Ranking nanobody variants against a nucleotidyltransferase family protein

The target is a nucleotidyltransferase family protein with this sequence: MNTTLPAPQATRTGLLIGGHALAQLGSSRHTEDVDYLINDPGTREMFLHDEAANVDYINANGHQFFAAVWKAEAGNKTGRATPQSLLELKAFAFVQHCLNRKFQKADDAEYDIKFLVRTFGLKKLKIAPKFLGAGELHEVNRVIASTRV

The starting nanobody, numbered sequentially along its chain, is: QVQLVETGGGLVQPGGSLRLSCTASGFTSSSILERWVRQAPGKGLEWLSGIRVFSGITTYADSVKGRFTISRDNAKNTLYLQMNSLQPDDTAVYFCAALVIELEGPGGPVTLSTYWGQGTQVTVSS

The predicted pose of the binder on its target:
């Protein structure tokens, strides 16, 4: 006799990212947006928006860059991405905003990059370089290098 | 707590139709994927259909494509499965399942959890 109970699916912890994660780490730049990195392997949809809660979810399974960040956070049970991963995410976002001519958002990302570098002594990107073109990488590395004191 | 309750099962003749409902309660956050799964006597679980709650994208197993239709009423937080052209091989216990993002508040912890209903019996017989 086969069991009548459905198979359980393991609970998975998401990671707070973006400006709200930075605010918890002491950033003075405030945002109303709340962003999480999650992993739903059943879809390639990259972005999920919960209108009622005003929360955005980035699905790691939706893009190889986010998948690499998710993998690097294996074993992180804090519920918030590490400063290094936040740097990777902001560097990628900075480049995307520049390419899309969203200069205010690029300026916000630059501010956040500088905060992370200064506050946590971060020196280089470990993931994002594999997903950026040479000119793009040069520009974000210039921001990182110009921040060191 | 989070509960999923299926209704609408019963006995139906071959060729007949039924509409199953799955009503969710106790959620403090939103479902992101809702599914129908069945278990026939002596068989394992068979996935049938899913709906992505935010995008509305639907998917179907080949065995039910064209006969079953998944839909959702967001206002009532209710998932439906319209089953047409039912055959004896469709006899099973039908379960709904939801992949839910559990969020206590903005900036707080988040987890992805799957919840299952208790099931509803569908019997297709002369």
């Amino acid at each position: 006799m086969n069991t009548t109970l459905p198979a359980p699916q393991a609970t998975r912890t998401g990671l707070l990212i973006g400006g709200h994660a930075l605010a918890q780490l002491g950033s003075s730049r405030h945002t109303e947006d709340v962003d999480y990195l999650i992993n739903d392997p059943g879809t390639r949809e990259m972005f999920l928006h919960d209108e009622a809660a005003n929360v955005d979810y980035i699905n790691a399974n939706g893009h190889q860059f986010f998948a690499a960040v998710w993998k690097a956070e294996a074993g992180n049970k804090t519920g918030r991405a590490t400063p290094q991963s936040l740097l990777e995410l902001k560097a990628f976002a900075f480049v995307q905003h520049c390419l899309n001519r969203k200069f205010q958002k690029a300026d916000d990302a630059e501010y956040d990059i500088k905060f992370l570098v200064r506050t946590f002594g971060l020196k280089k990107l470990k993931i994002a370089p594999k997903f950026l073109g040479a000119g793009e990488l040069h520009e974000v590395n210039r921001v990182i290098a110009s921040t060191r004191v | 707590q989070v509960q999923l309750v299926e209704t609408g099962g019963g006995l139906v003749q071959p060729g007949g139709s039924l509409r199953l409902s799955c009503t969710a309660s106790g959620f403090t956050s939103s479902s992101i994927l809702e599914r129908w799964v069945r278990q026939a006597p002596g068989k394992g679980l068979e996935w049938l259909s899913g709906i992505r709650v935010f995008s509305g994208i639907t998917t179907y197993a080949d065995s039910v494509k064209g006969r079953f239709t998944i839909s959702r009423d967001n206002a009532k937080n209710t998932l439906y499965l319209q089953m047409n052209s039912l055959q004896p091989d469709d006899t099973a216990v039908y379960f709904c399942a939801a992949l839910v993002i559990e969020l206590e508040g903005p900036g707080g912890p988040v987890t992805l959890s799957t919840y299952w209903g208790q099931g509803t019996q569908v019997t297709v017989s002369s």

All the structures and outcomes described here are computational predictions, and none has been checked by experiment.

The first design makes the edit G108V in the binder's CDR3 and ranks worse than the starting nanobody. G108 forms a backbone hydrogen bond to target Y36, whereas the valine variant cannot be placed on the target with confidence. Glycine allows tight turns that a branched side chain resists, so valine may distort the loop, although there is no reliable structure to confirm this. The starting nanobody remains the parent sequence, meaning the best design so far and the one that receives new edits.

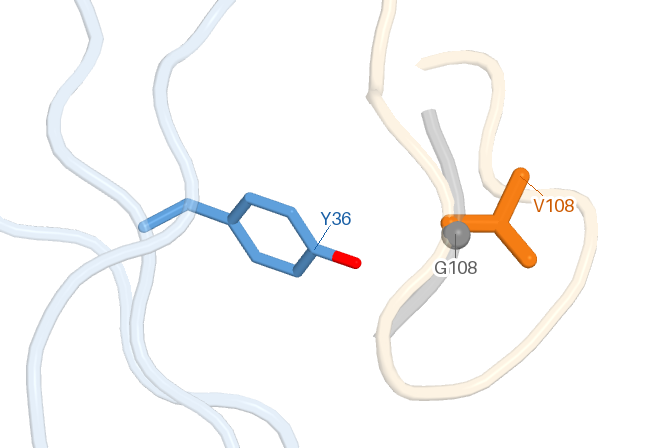
The binder edit G108V is shown near target Y36, with the old residue in gray, the new side chain in orange and the target in blue. Here and below, any dashes link polar atoms that lie close in one sampled model; the discussion ignores those that don't recur across predictions.

The edit L112Y, also in CDR3, is predicted to boost binding. L112 makes a backbone-to-backbone hydrogen bond with target R12 and rests against R12 and I38. Tyrosine keeps these contacts, extends the packing to target T13, G14, N39 and W70, and hydrogen bonds to the backbone of N39. Elsewhere, binder W47 comes into contact with target T43. The likely explanation is that this site has room that leucine leaves unused, along with a backbone group that a polar side chain can engage. L112Y is carried forward.

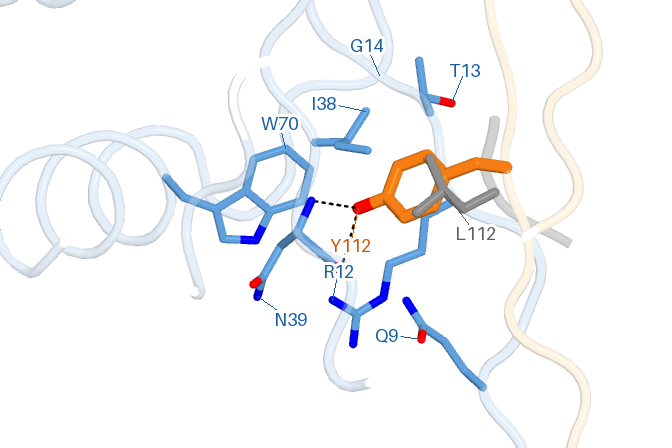
Binder edit L112Y is shown among target R12, T13, G14, I38, N39 and W70.

A design combining F54G in CDR2 with Y112H ranks better than the parent sequence. Neither phenylalanine nor glycine at binder position 54 has a lasting contact with the target. H112 gives up the packing against target T13, G14 and N39 but still lies against R12, I38 and W70. It retains the hydrogen bonds to the backbones of R12 and N39 and adds another to that of R12, plausibly through a ring nitrogen. Binder R52 also gains contact with target L48, and binder T114 with target P41. Because the edits arrive together, neither can be given the credit. Both enter the parent sequence.

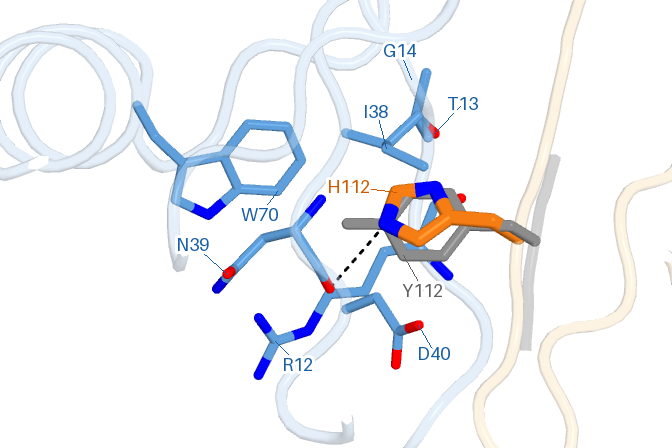
Binder edit Y112H is shown with target R12, T13, G14, I38, N39 and W70.

In CDR1, the edit L33N is predicted to boost binding. L33 lies against target T43 and L48, while asparagine keeps the L48 contact and hydrogen bonds to target E45. An amide probably suits a position beside a carboxylate better than a hydrocarbon does. The neighbors adjust as well. Binder R52 trades its contacts with target F47 and L48 for a salt bridge to E51, binder S55 hydrogen bonds to that same glutamate, and binder R35 meets target T43. The benefit may therefore come from the whole polar network. N33 is kept.

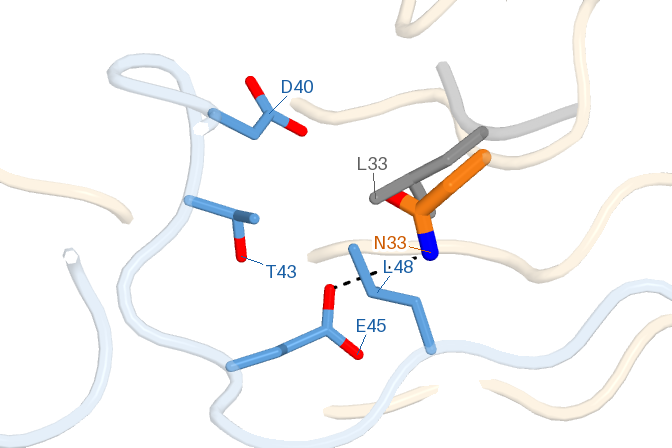
Binder edit L33N is shown beside target D40, T43, E45 and L48.

With the CDR2 edits G50L and G54A, the design ranks far worse. G50 only grazes target E45, and the leucine replacing it presses against target T43. Alanine at 54 brushes target E51 just as glycine does. Meanwhile, binder N33 loses both its hydrogen bond to target E45 and its contact with L48. A reasonable inference is that the bulky leucine displaces N33, although the edits are not tested separately. A new contact can cost more than it brings, and neither edit is retained.

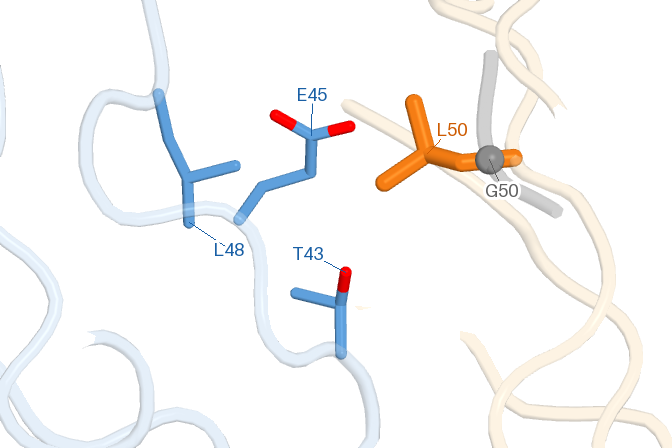
Binder edit G50L is shown with target T43, E45 and L48.

The CDR3 edit I101Y is predicted to diminish binding greatly. I101 sits against target Y57, a good nonpolar partner for a compact aliphatic side chain. With tyrosine, no dependable arrangement of the complex emerges, so there are no new contacts to interpret. The longer, rigid ring may simply fit poorly in the space that isoleucine occupies. The parent sequence keeps I101.

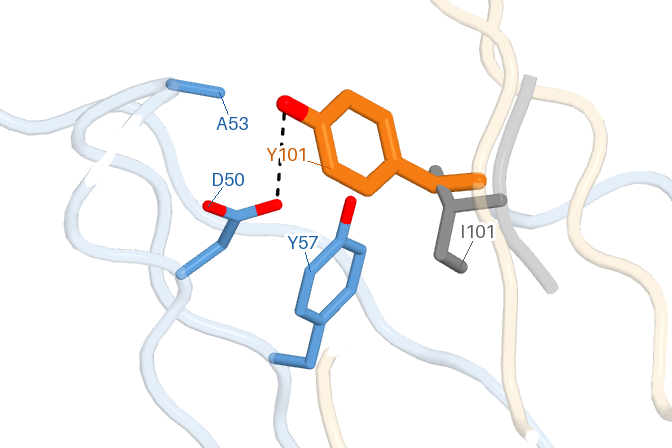
Binder edit I101Y is shown near target D50, A53 and Y57.

Pairing G54S in CDR2 with L99Y in CDR3 gives a design that ranks far worse. In the parent sequence, L99 nestles against target I38 and D40, while G54 scarcely reaches target E51. The variant's position on the target is too uncertain to describe. Since L99 is the more closely packed of the two residues, crowding by tyrosine is the likelier cause, but a contribution from serine cannot be excluded. Both edits are dropped.

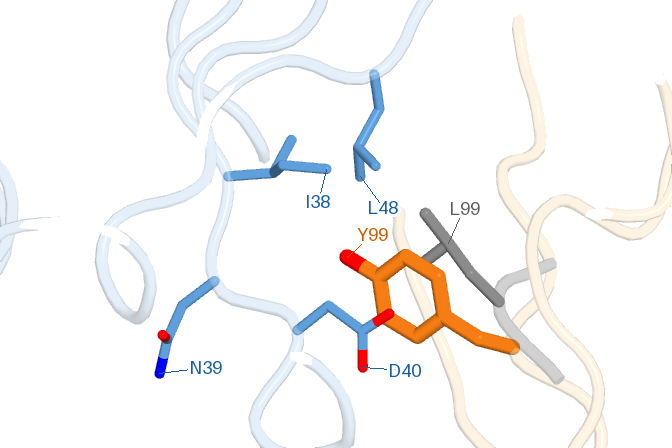
Binder edit L99Y is shown with target I38, N39, D40 and L48.

The CDR3 edits L103R and V110A leave predicted binding about the same. Arginine preserves the leucine's contact with target Y36, probably through its aliphatic stem, and adds a hydrogen bond to target Y57. Alanine preserves the valine's backbone hydrogen bond with target G14 and its contact with Y36, but no longer packs against G14. Binder P106 also loses touch with target V34. The gains and losses may cancel, or each may matter little. The parent sequence stays as it is.

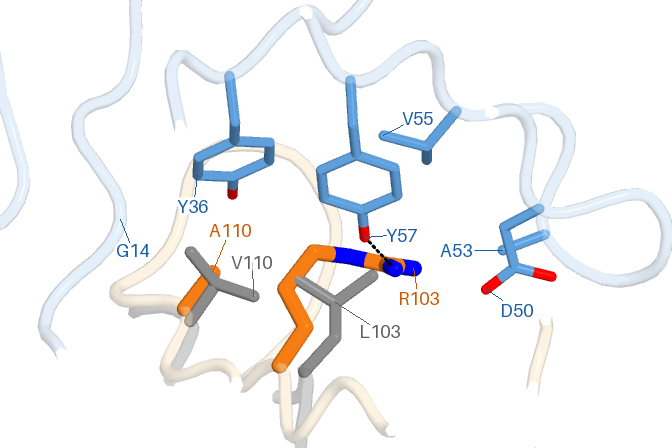
Binder edits L103R and V110A are shown with target G14, Y36, V55 and Y57.

A design carrying G54Y alone ranks about level with the parent sequence. Tyrosine lies against target E51, which glycine hardly reaches, yet the extra contact brings no clear advantage. That such different side chains fare alike suggests that position 54 sits at the rim of the interface, with space to spare. G54 stays.

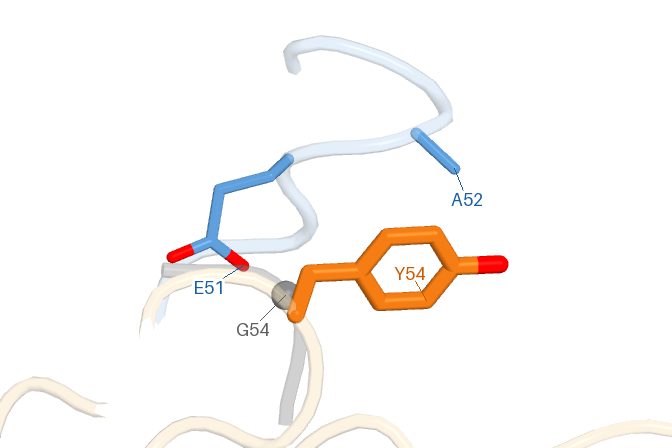
Binder edit G54Y is shown beside target E51 and A52.

Together, the CDR3 edits T111Q and H112Y are predicted to boost binding. T111 contacts target T11, and the longer glutamine also reaches T13, adding both packing and a hydrogen bond. Tyrosine at 112 lacks the histidine's extra hydrogen bond to the backbone of target R12 but recovers the contacts with T13, G14 and N39. Binder V110 additionally meets target Y57. Fuller coverage of the target loop from T11 to G14 may explain the gain. This does not establish whether tyrosine beats histidine, since each exchange between them comes with another edit. Q111 and Y112 both join the parent sequence.

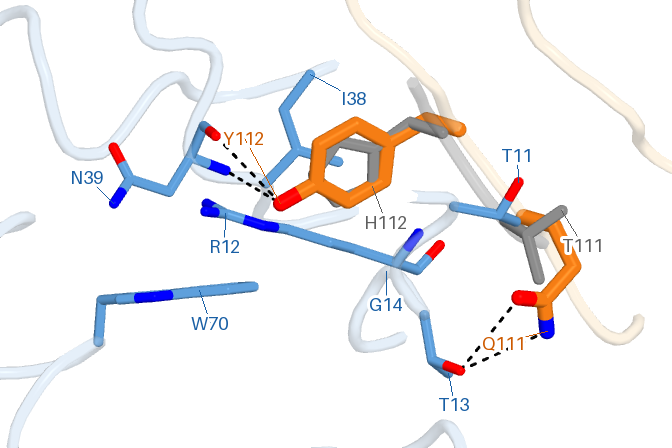
Binder edits T111Q and H112Y are shown with target T11, R12, T13, G14, I38, N39 and W70.

The design with R52S in CDR2 and T114N in CDR3 ranks about the same. In the current parent sequence R52 leans on target H49, whereas serine hydrogen bonds to target E51. Asparagine at 114 keeps the threonine's hydrogen bond to target D40 and its contact with P41, and also touches Q9. Both positions appear to accept other polar side chains, although opposing effects could be hidden in the pair. Neither edit is carried forward.

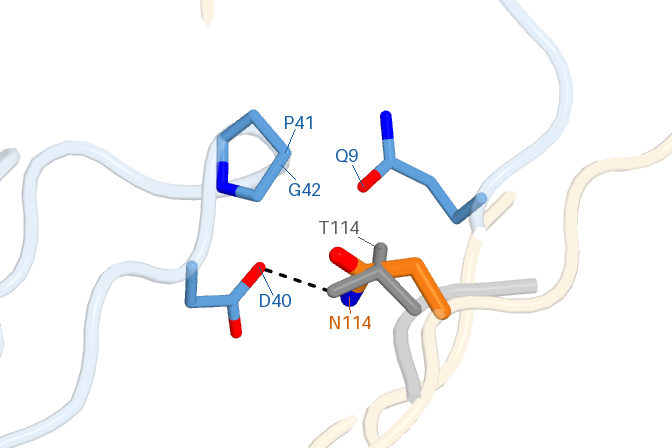
Binder edit T114N is shown near target Q9, D40, P41 and G42.

The edit Y112E is predicted to diminish binding. Glutamate maintains the hydrogen bonds to the backbones of target R12 and N39, still contacts R12 and I38, and forms a salt bridge with R12. Binder T114 gains a hydrogen bond to that arginine too. However, the ring's packing against target T13, G14, N39 and W70 disappears, binder L99 parts from target I38, and binder Q111 no longer packs against target T13. Charge pairing apparently cannot repay the lost packing and the cost of stripping water from a carboxylate. Y112 is retained.

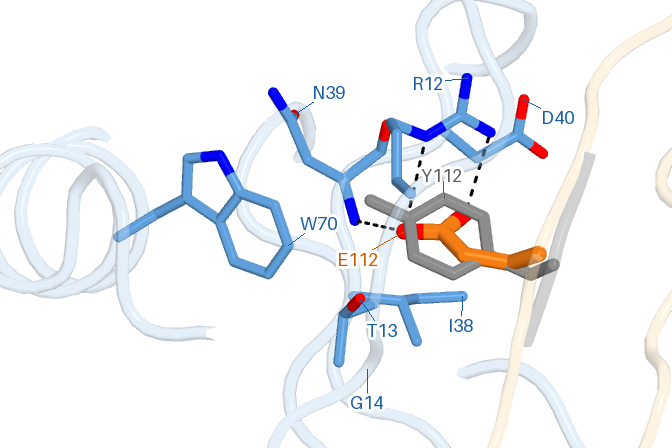
Binder edit Y112E is shown among target R12, T13, G14, I38, N39 and W70.

With I32Y in CDR1, the design ranks far worse. I32 fits against target D50 and Y57, but tyrosine finds no stable contact with the target. The disturbance spreads: binder N33 separates from target L48, binder L99 from target I38, and binder S55 loses its hydrogen bond to target E51. New hydrogen bonds from binder R35 and R52 to the backbones of target G42 and F47, respectively, do not compensate. The ring is probably too large for the site and shifts the surrounding loops. The parent sequence keeps I32.

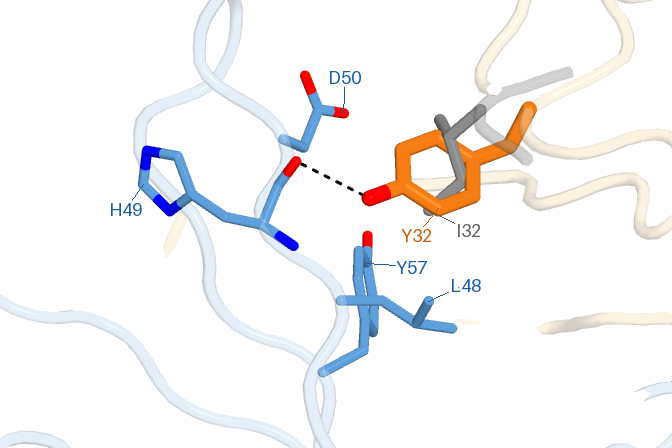
Binder edit I32Y is shown with target L48, H49, D50 and Y57.

Predicted binding is essentially unchanged by the edits R52G and Q111T. Glycine gives up the arginine's contact with target H49, and binder S55 loses its hydrogen bond to target E51. Threonine at 111 touches target T11 and R12, without the glutamine's packing and hydrogen bond at T13. Unless the edits offset each other, neither R52 nor Q111 is essential, which is a reason not to credit the earlier gain to glutamine alone. The parent sequence is kept.

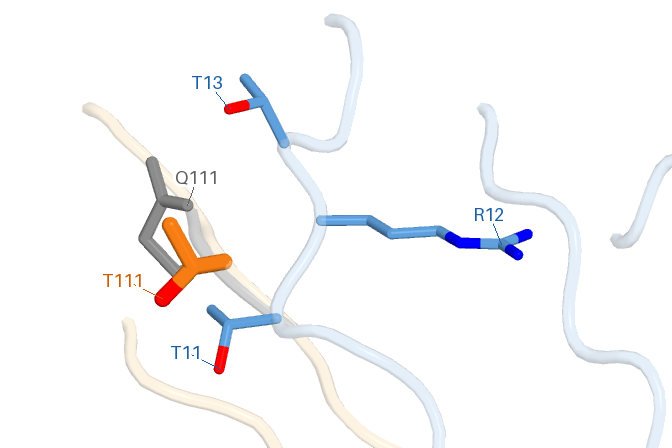
Binder edit Q111T is shown beside target T11, R12 and T13.

Combining I101W with Q111F is predicted to diminish binding sharply. Tryptophan maintains the isoleucine's contact with target Y57 and adds packing and a hydrogen bond at D50. Phenylalanine still lies against target T13, but loses the glutamine's hydrogen bond there and its contact with T11. These contacts alone do not explain so large a drop. The poor result of I101Y and the apparent tolerance of threonine at 111 point toward the large ring at 101, though this design does not isolate it. Both edits are discarded.

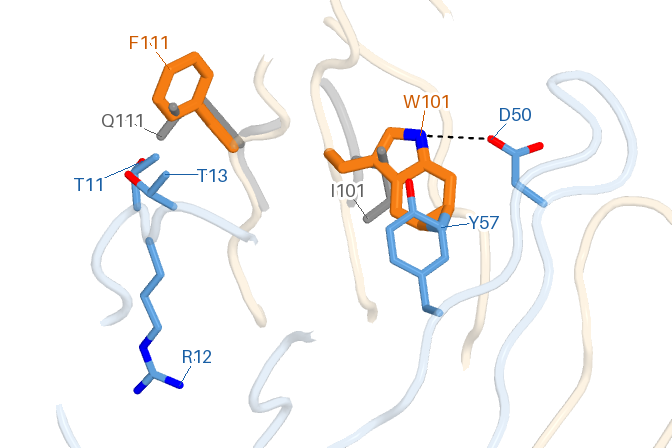
Binder edits I101W and Q111F are shown with target T11, R12, T13, D50 and Y57.

The best design overall carries L33N, F54G, T111Q and L112Y. It ranks far better than the starting nanobody, and its interface is predicted with confidence.

Its sequence is: QVQLVETGGGLVQPGGSLRLSCTASGFTSSSINERWVRQAPGKGLEWLSGIRVGSGITTYADSVKGRFTISRDNAKNTLYLQMNSLQPDDTAVYFCAALVIELEGPGGPVQYSTYWGQGTQVTVSS

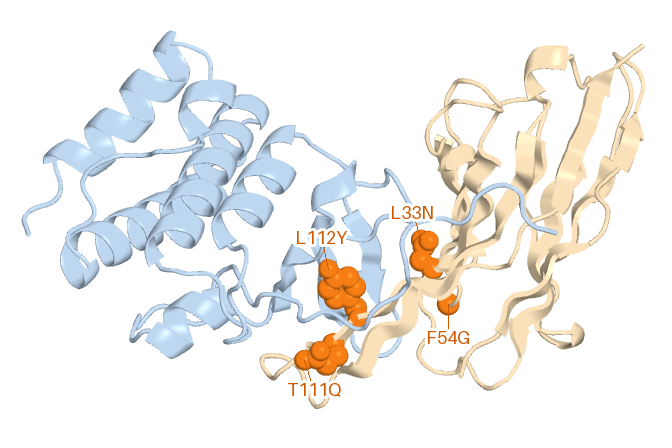
The whole final complex is shown with the target in pale blue, the binder in pale orange and the side chains that differ from the start as orange spheres.

Against this target, the predictions favor a binder whose CDR3 is held by backbone hydrogen bonds, from G107 and G108 to target Y36 and from positions 110 and 112 to target G14 and R12. Glycine is preferred to valine at 108. Position 112 does best with a ring that can also hydrogen bond, as the tyrosine and histidine designs suggest, lying against target R12, I38 and W70 and reaching the backbone of N39. Leucine and glutamate both rank below tyrosine there. In CDR1, the polar N33 is favored over leucine beside target E45.

The predictions also favor keeping moderately sized aliphatic side chains at binder I32, L99 and I101, which together cover target I38, D40, D50 and Y57. Every design with an aromatic residue at one of these positions ranks far worse, as does the design with leucine at 50, so added bulk is best avoided there, with the clearest evidence at 32 and 101. Binder positions 52, 54, 103, 110, 111 and 114 appear more permissive, and are the safer places to vary while the backbone hydrogen bonds and aliphatic packing stay intact.